A threonine on one of the target's strands lay at the heart of this site, where the binder's first helix ended against a β-sheet. The target was a RimJ/RimL family protein N-acetyltransferase from Paraliobacillus ryukyuensis, and the binder a three-helix minibinder of 79 residues. Every structure and effect on binding here was computed, not measured.

Target: MSEYMIRVPKKADAPQIIDYVNLVAEETDNLTFGQGEFSVTVEAEEHLIEQSNNDPNRLFLIACEQDSVIAMMTFQARTRERLKHYGEFGLSVQKHYWGKGIAKSMLTQLIEWAKDNQQIRKINLEVRADNDRAIQLYKRVGFREEGRISRYFQIDDNFYDAIIMGLAID

Starting design: SEIEELLEELADLVSDLIFMLYSNSVDYDEVRDVFKKLVKTIRRLFKAAGGEVSEEERRRIMRNLYRQFEEFLDAMESR

Predicted complex (target, then binder):
Amino acid sequence: MSEYMIRVPKKADAPQIIDYVNLVAEETDNLTFGQGEFSVTVEAEEHLIEQSNNDPNRLFLIACEQDSVIAMMTFQARTRERLKHYGEFGLSVQKHYWGKGIAKSMLTQLIEWAKDNQQIRKINLEVRADNDRAIQLYKRVGFREEGRISRYFQIDDNFYDAIIMGLAID
Amino acid sequence: SEIEELLEELADLVSDLIFMLYSNSVDYDEVRDVFKKLVKTIRRLFKAAGGEVSEEERRRIMRNLYRQFEEFLDAMESR
Repeated sequence: MSEYMIRVPKKADAPQIIDYVNLVAEETDNLTFGQGEFSVTVEAEEHLIEQSNNDPNRLFLIACEQDSVIAMMTFQARTRERLKHYGEFGLSVQKHYWGKGIAKSMLTQLIEWAKDNQQIRKINLEVRADNDRAIQLYKRVGFREEGRISRYFQIDDNFYDAIIMGLAID
Repeated sequence: SEIEELLEELADLVSDLIFMLYSNSVDYDEVRDVFKKLVKTIRRLFKAAGGEVSEEERRRIMRNLYRQFEEFLDAMESR
């Protein structure tokens, strides 16, 4: 089994990150992102990497297998004064690499980073109520259910509830 | 210089929008605030550039900006 490494991106990673985002968009049939309606240039990605790495209230992680990005996690705190104590994150893993503990490892690093942060006191997320695998992962790393919103998502003619989860940082 | 500072501010604002999409940390009020700053920064760049950017070019740049903003909002709703 090939080894992967979780790390903060460098500017040189920008093309591979863009390739990754486009691949994940295709795996999820997200035609809006990366299909010509909205795209990120290499230069914009390089600037974003630098900005993120210099922001004490953002965390950007990539998982790499050799020269390929296979997973990505991005967290930021809210920007408004009364809300800046909490944030949300995006977390994705290439479908081929599912089931290898990568998501758990990246989430664990996020939580440990947040514990050392002086401003972040809460991490929030929303997840489909029927996504048992994700909910169990979040519970294992310390998230707790805080609410449920009925009919939060409509996909085709089906409704799905959302579970609202949070992890307090003290 | 003023132009260099404005270009850096523009890049920061664009990065803020992209990172909001990456992190699922999208709030319409925060997006609107960032977009308002983008427009203001671009207008200040036009002023700093003076006559080197024609009125027709300025209008084209602004039309493209608003179109990209609509595409950004669509991407936001797709995630």

That threonine, T74, met the binder's F19, Y22 and S23. Each candidate was compared with the working design, the best so far.

## Candidate 1: S15A/E71N

Binder S15, in the first helix, hydrogen-bonded to the backbone of target L48, while E71, in the third, grazed target E37 and F38. The variant was predicted to keep the same affinity and was not adopted. A15 still packed against L48, and N71 bonded to E37's backbone, so one bond may have offset the other.

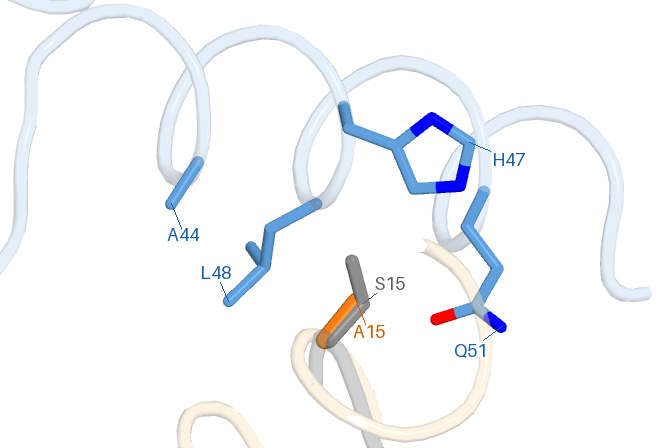
S15A beside target H47, L48 and Q51, with the old side chain gray, the new orange and target residues blue. Here and below, any dashes link polar atoms that lie close in one sampled model; the description keeps to bonds found in a majority of the models.

## Candidate 2: E71D/D74N

Both sat in the binder's third helix, E71 skimming target E37 and F38, D74 lacking a steady partner. The pair probably made no difference to predicted binding and was dropped. D71 rested on E37 and N74 only brushed it, suggesting a peripheral patch.

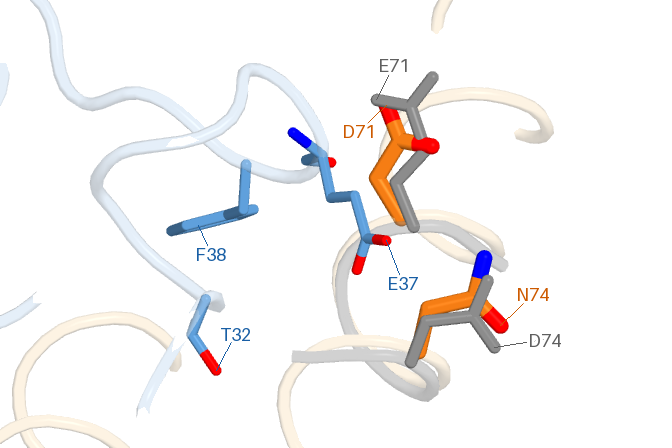
E71D/D74N near target T32, E37 and F38.

## Candidate 3: N24I/F72M

Binder N24, in the loop after the first helix, hydrogen-bonded to target F89's backbone, and F72 leaned on target F38. With these swapped in, modelled binding ended up far weaker. M72 still met F38 and I24 contacted target G90, but binder Y22 and S23 lost their backbone bonds to T74. Branched isoleucine may have distorted the loop, though neither substitution was tested alone.

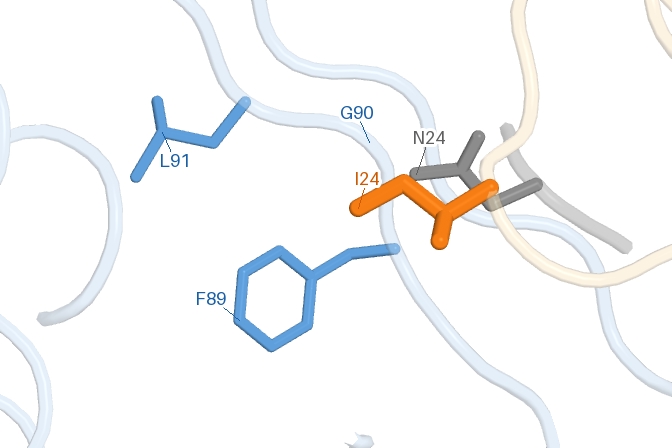
N24I beside target F89, G90 and L91.

## Candidate 4: L7R/E30H

Binder L7 had no regular contact; E30, in the second helix, formed a salt bridge with target R78 and hydrogen bonds with T79. The variant was predicted to gain affinity and became the working design. R7 stayed off the target, H30 packed against T79, and binder D27 took over the bonds to T79. That rearrangement may have helped, but the contacts did not settle the cause.

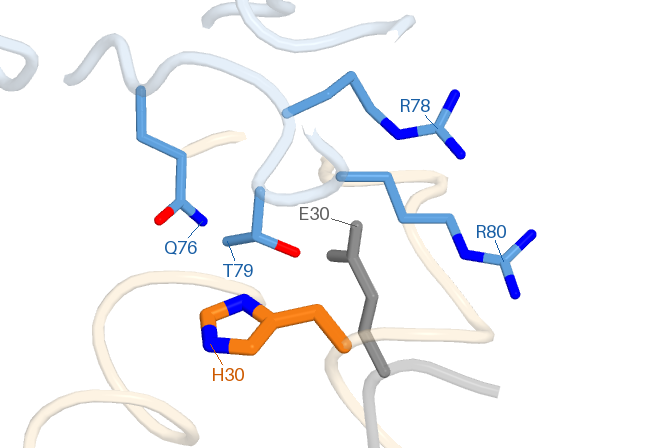
E30H among target Q76, R78, T79 and R80.

## Candidate 5: F19W/N24I

Binder F19 filled a pocket lined by target L48, S52, R58, F60, T74, F75 and Q76; N24 now only grazed the strand around target F89. The pair probably impaired predicted binding and was discarded. W19 bonded to Q76 but lost S52 and F75, I24 lay against F89, and binder S23 again left T74. Tryptophan's bulk or isoleucine's branching could have been responsible.

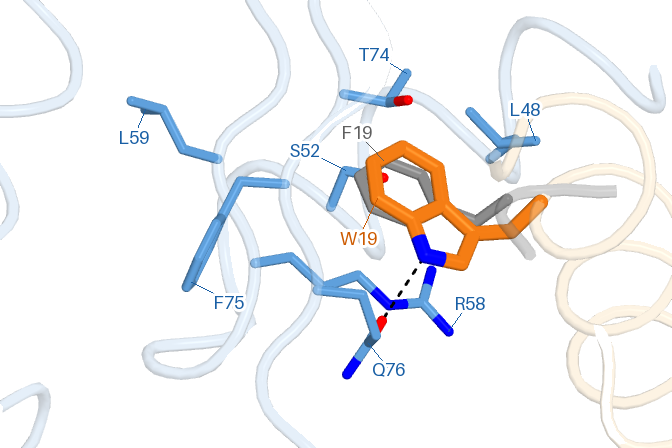
F19W with target L48, S52, R58, T74 and Q76.

## Candidate 6: Y22K/H30T

Binder Y22 lay against target V21, F33, L48, M72 and T74 and hydrogen-bonded to E45, while H30 rested on target T79. Swapping in both left a far weaker binder by prediction. No reliable bound structure emerged, so contacts offered no explanation, and either substitution could have contributed.

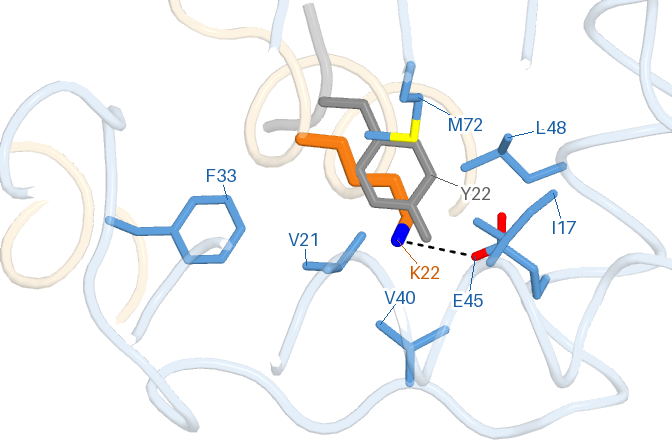
Y22K with target V21, F33, E45, L48 and M72.

## Candidate 7: V26K/A75I

Binder loop residue V26 touched target E88, and A75, in the third helix, touched target T32. This variant was expected to gain affinity and became the working design. I75 spread across the target's L31, T32 and F33, whereas K26 merely brushed R78, E88 and E126. Greater nonpolar burial was a plausible cause, although lysine near the glutamates may also have helped.

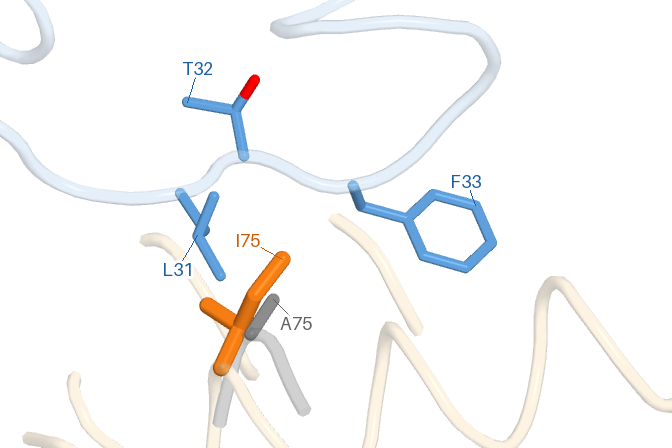
A75I against target L31, T32 and F33.

## Candidate 8: A11L/D16S

In the binder's first helix, A11 contacted target H47 and D16 formed a salt bridge with target R58. The pair probably left modelled binding unchanged and was not kept. L11 additionally reached target E43, while S16 gave up the bridge, which was either dispensable or compensated by that packing.

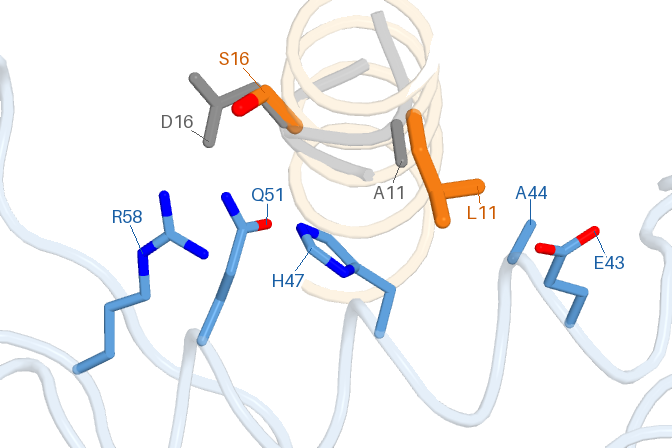
A11L/D16S near target E43, H47, Q51 and R58.

## Candidate 9: S15A/E55R

Binder S15 now simply packed against target L48, and E55, in the third helix, had no lasting contact. With both swapped in, predicted binding stayed level, and the working design stood. A15 touched target H47 and L48 while R55 found no partner, suggesting that the serine hydroxyl mattered little.

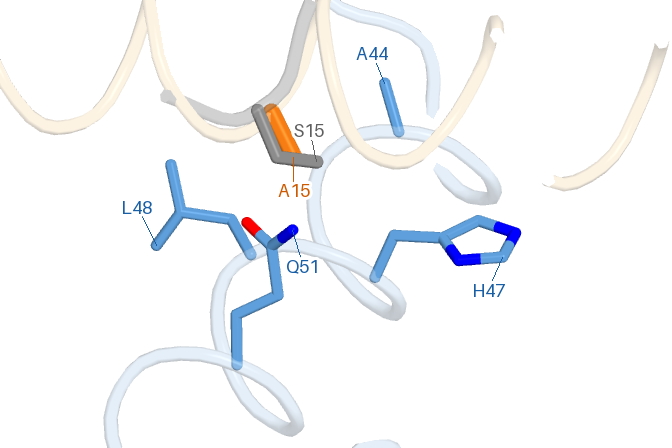
S15A beside target A44, H47, L48 and Q51.

## Candidate 10: F19Y/H30R

Binder F19 occupied the pocket between target L48 and F75, and H30 lay on target T79. The variant was predicted to retain its affinity and was not adopted. Y19 preserved the packing and bonded to the backbones of target L59 and F75, which plausibly satisfied its hydroxyl. R30 bonded to target Q76 but approached the like-charged R58, so gains and costs may have cancelled.

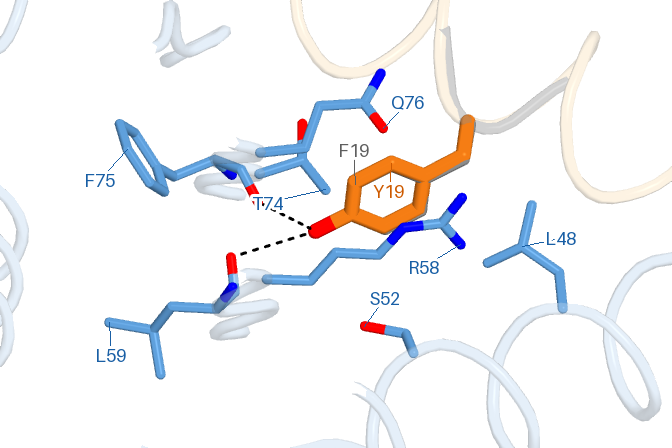
F19Y with target L48, R58, L59, F75 and Q76.

## Candidate 11: Y22E/R79K

Binder Y22 bonded to target E45 amid nonpolar neighbors, and the terminal R79 skimmed target L31 and F153. The pair probably weakened computed binding and was dropped. K79 still grazed F153. E22 kept target M72 and T74 but lost V21, L48 and F60 and faced E45, making charge repulsion with reduced packing the likely cause.

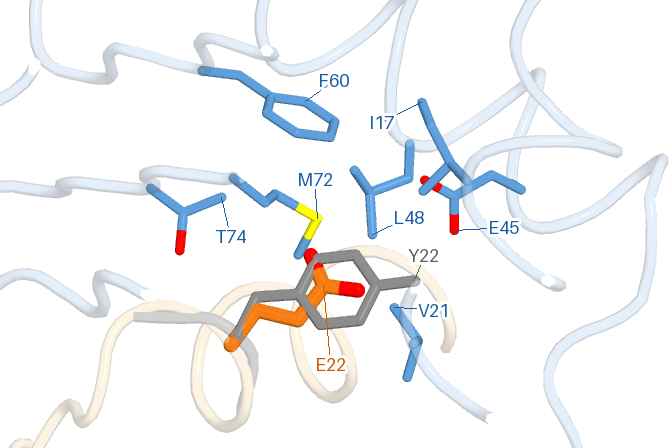
Y22E with target V21, E45, L48, M72 and T74.

## Candidate 12: R7L/H30E

Binder R7 made no steady contact, and H30 packed against target T79. With the starting residues swapped back in, predicted binding ended up about the same, so R7 and H30 stayed. L7 remained off the target, and E30 took the T79 bond back from binder D27. The loop apparently accepted either arrangement, casting doubt on how much L7R/E30H still contributed.

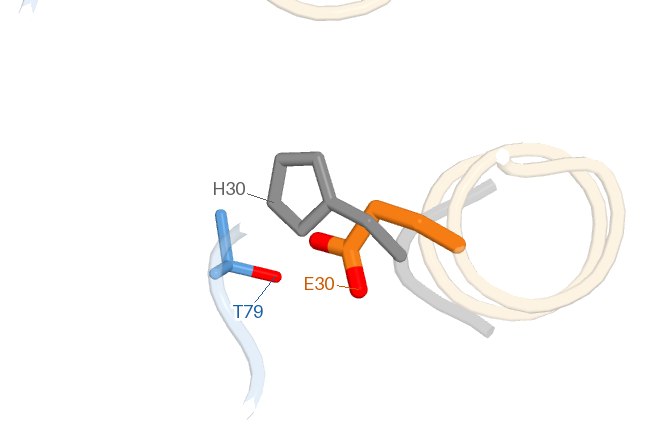
H30E beside target T79.

## Candidate 13: D16S/Y22R

Binder D16 paired with target R58, and Y22 spanned target V21, E45, L48, F60, M72 and T74. The variant was expected to match the working design's affinity and did not replace it. S16 again lost its bridge. R22 shed much the same packing as glutamate had, but formed a salt bridge with E45 that may have compensated. Since the lysine candidate fared so poorly, positive charge alone was no guarantee.

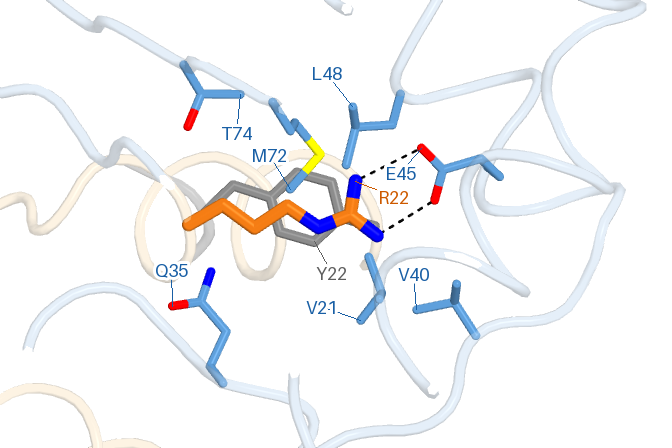
Y22R with target E45, L48, M72 and T74.

## Candidate 14: N24H/D29E

Binder N24 bonded to target F89's backbone, and D29, in the second helix, paired with target R80. The substitutions probably had no effect on predicted binding and were not kept. E29 preserved the salt bridge, while H24 contacted target G90 without the F89 bond. Losing that bond therefore seemed insufficient to explain the isoleucine results.

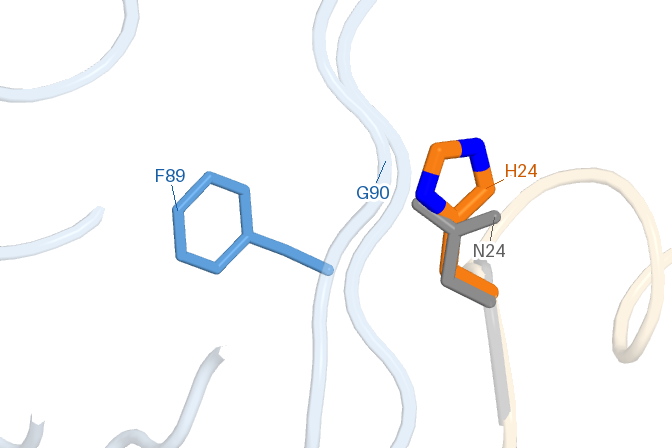
N24H beside target F89 and G90.

## Candidate 15: F19H/N24V

Binder F19 sat in its pocket beside target F60, and N24 bonded to target F89. Swapping in this pair gave far weaker modelled binding. H19 bonded to target S52 and Q76 but lost F60 and F75, V24 made only glancing contact, and binder Y22 and S23 lost their backbone bonds to T74. A polar ring may have filled the pocket poorly, and valine shares isoleucine's β-branching.

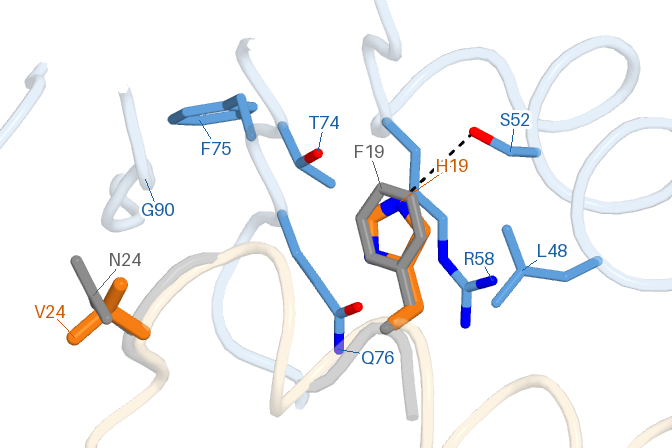
F19H/N24V with target S52, T74, F75, Q76 and G90.

## Candidate 16: S15A/V34S

Binder S15 rested on target L48, while V34, in the second helix, had no consistent target contact. The variant was predicted to hold the same affinity and was not adopted. A15 again met target H47 and L48 and S34 stayed clear, suggesting that either small residue suited position 15.

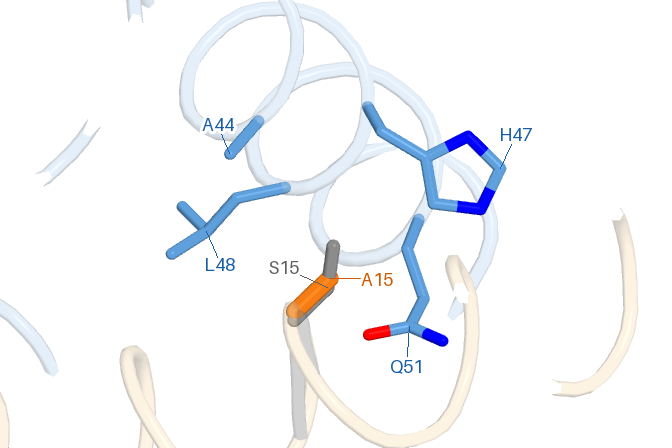
S15A near target A44, H47, L48 and Q51.

## Candidate 17: E8L/D27F

Binder E8 grazed target H47, and loop residue D27 packed against target R78 and hydrogen-bonded to T79. The pair probably impaired predicted binding and was discarded. L8 remained marginal. F27 lay against target Q76, R78 and E88 without bonding to T79, and binder S23 and N24 lost their bonds to target F89, so the ring may have displaced the loop.

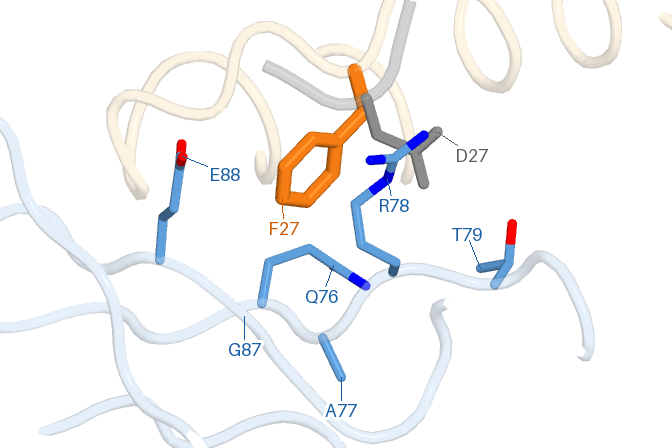
D27F among target Q76, R78, T79 and E88.

## What the predictions favored

The best design was candidate 7, which carried L7R/V26K/E30H/A75I and had a confidently modelled interface, with better predicted binding than the start.

Final design: SEIEELREELADLVSDLIFMLYSNSKDYDHVRDVFKKLVKTIRRLFKAAGGEVSEEERRRIMRNLYRQFEEFLDIMESR

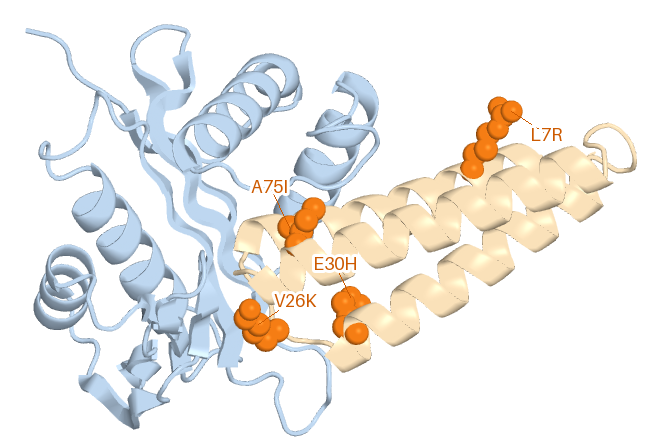
The final complex, with the target pale blue, the binder pale orange and side chains differing from the start as orange spheres.

Because substitutions came in pairs, individual preferences remained inferences. The predictions favored phenylalanine or tyrosine at binder position 19, filling the pocket around target L48, F60 and F75. Position 22 suited tyrosine, which combined nonpolar packing with a bond to target E45, and tolerated arginine. Backbone bonds from binder 22 and 23 to target T74 appeared central. Around this core, the models favored aspartate at binder 27 beside target T79, an acid at 29 facing target R80, and isoleucine at 75 on the target's L31–F33 loop, introduced together with lysine at 26. Binder positions 11, 15, 16 and 71 looked tolerant.

The predictions argued against β-branched residues at binder position 24, tryptophan or histidine at 19, glutamate and possibly lysine at 22, and a bulky ring at 27.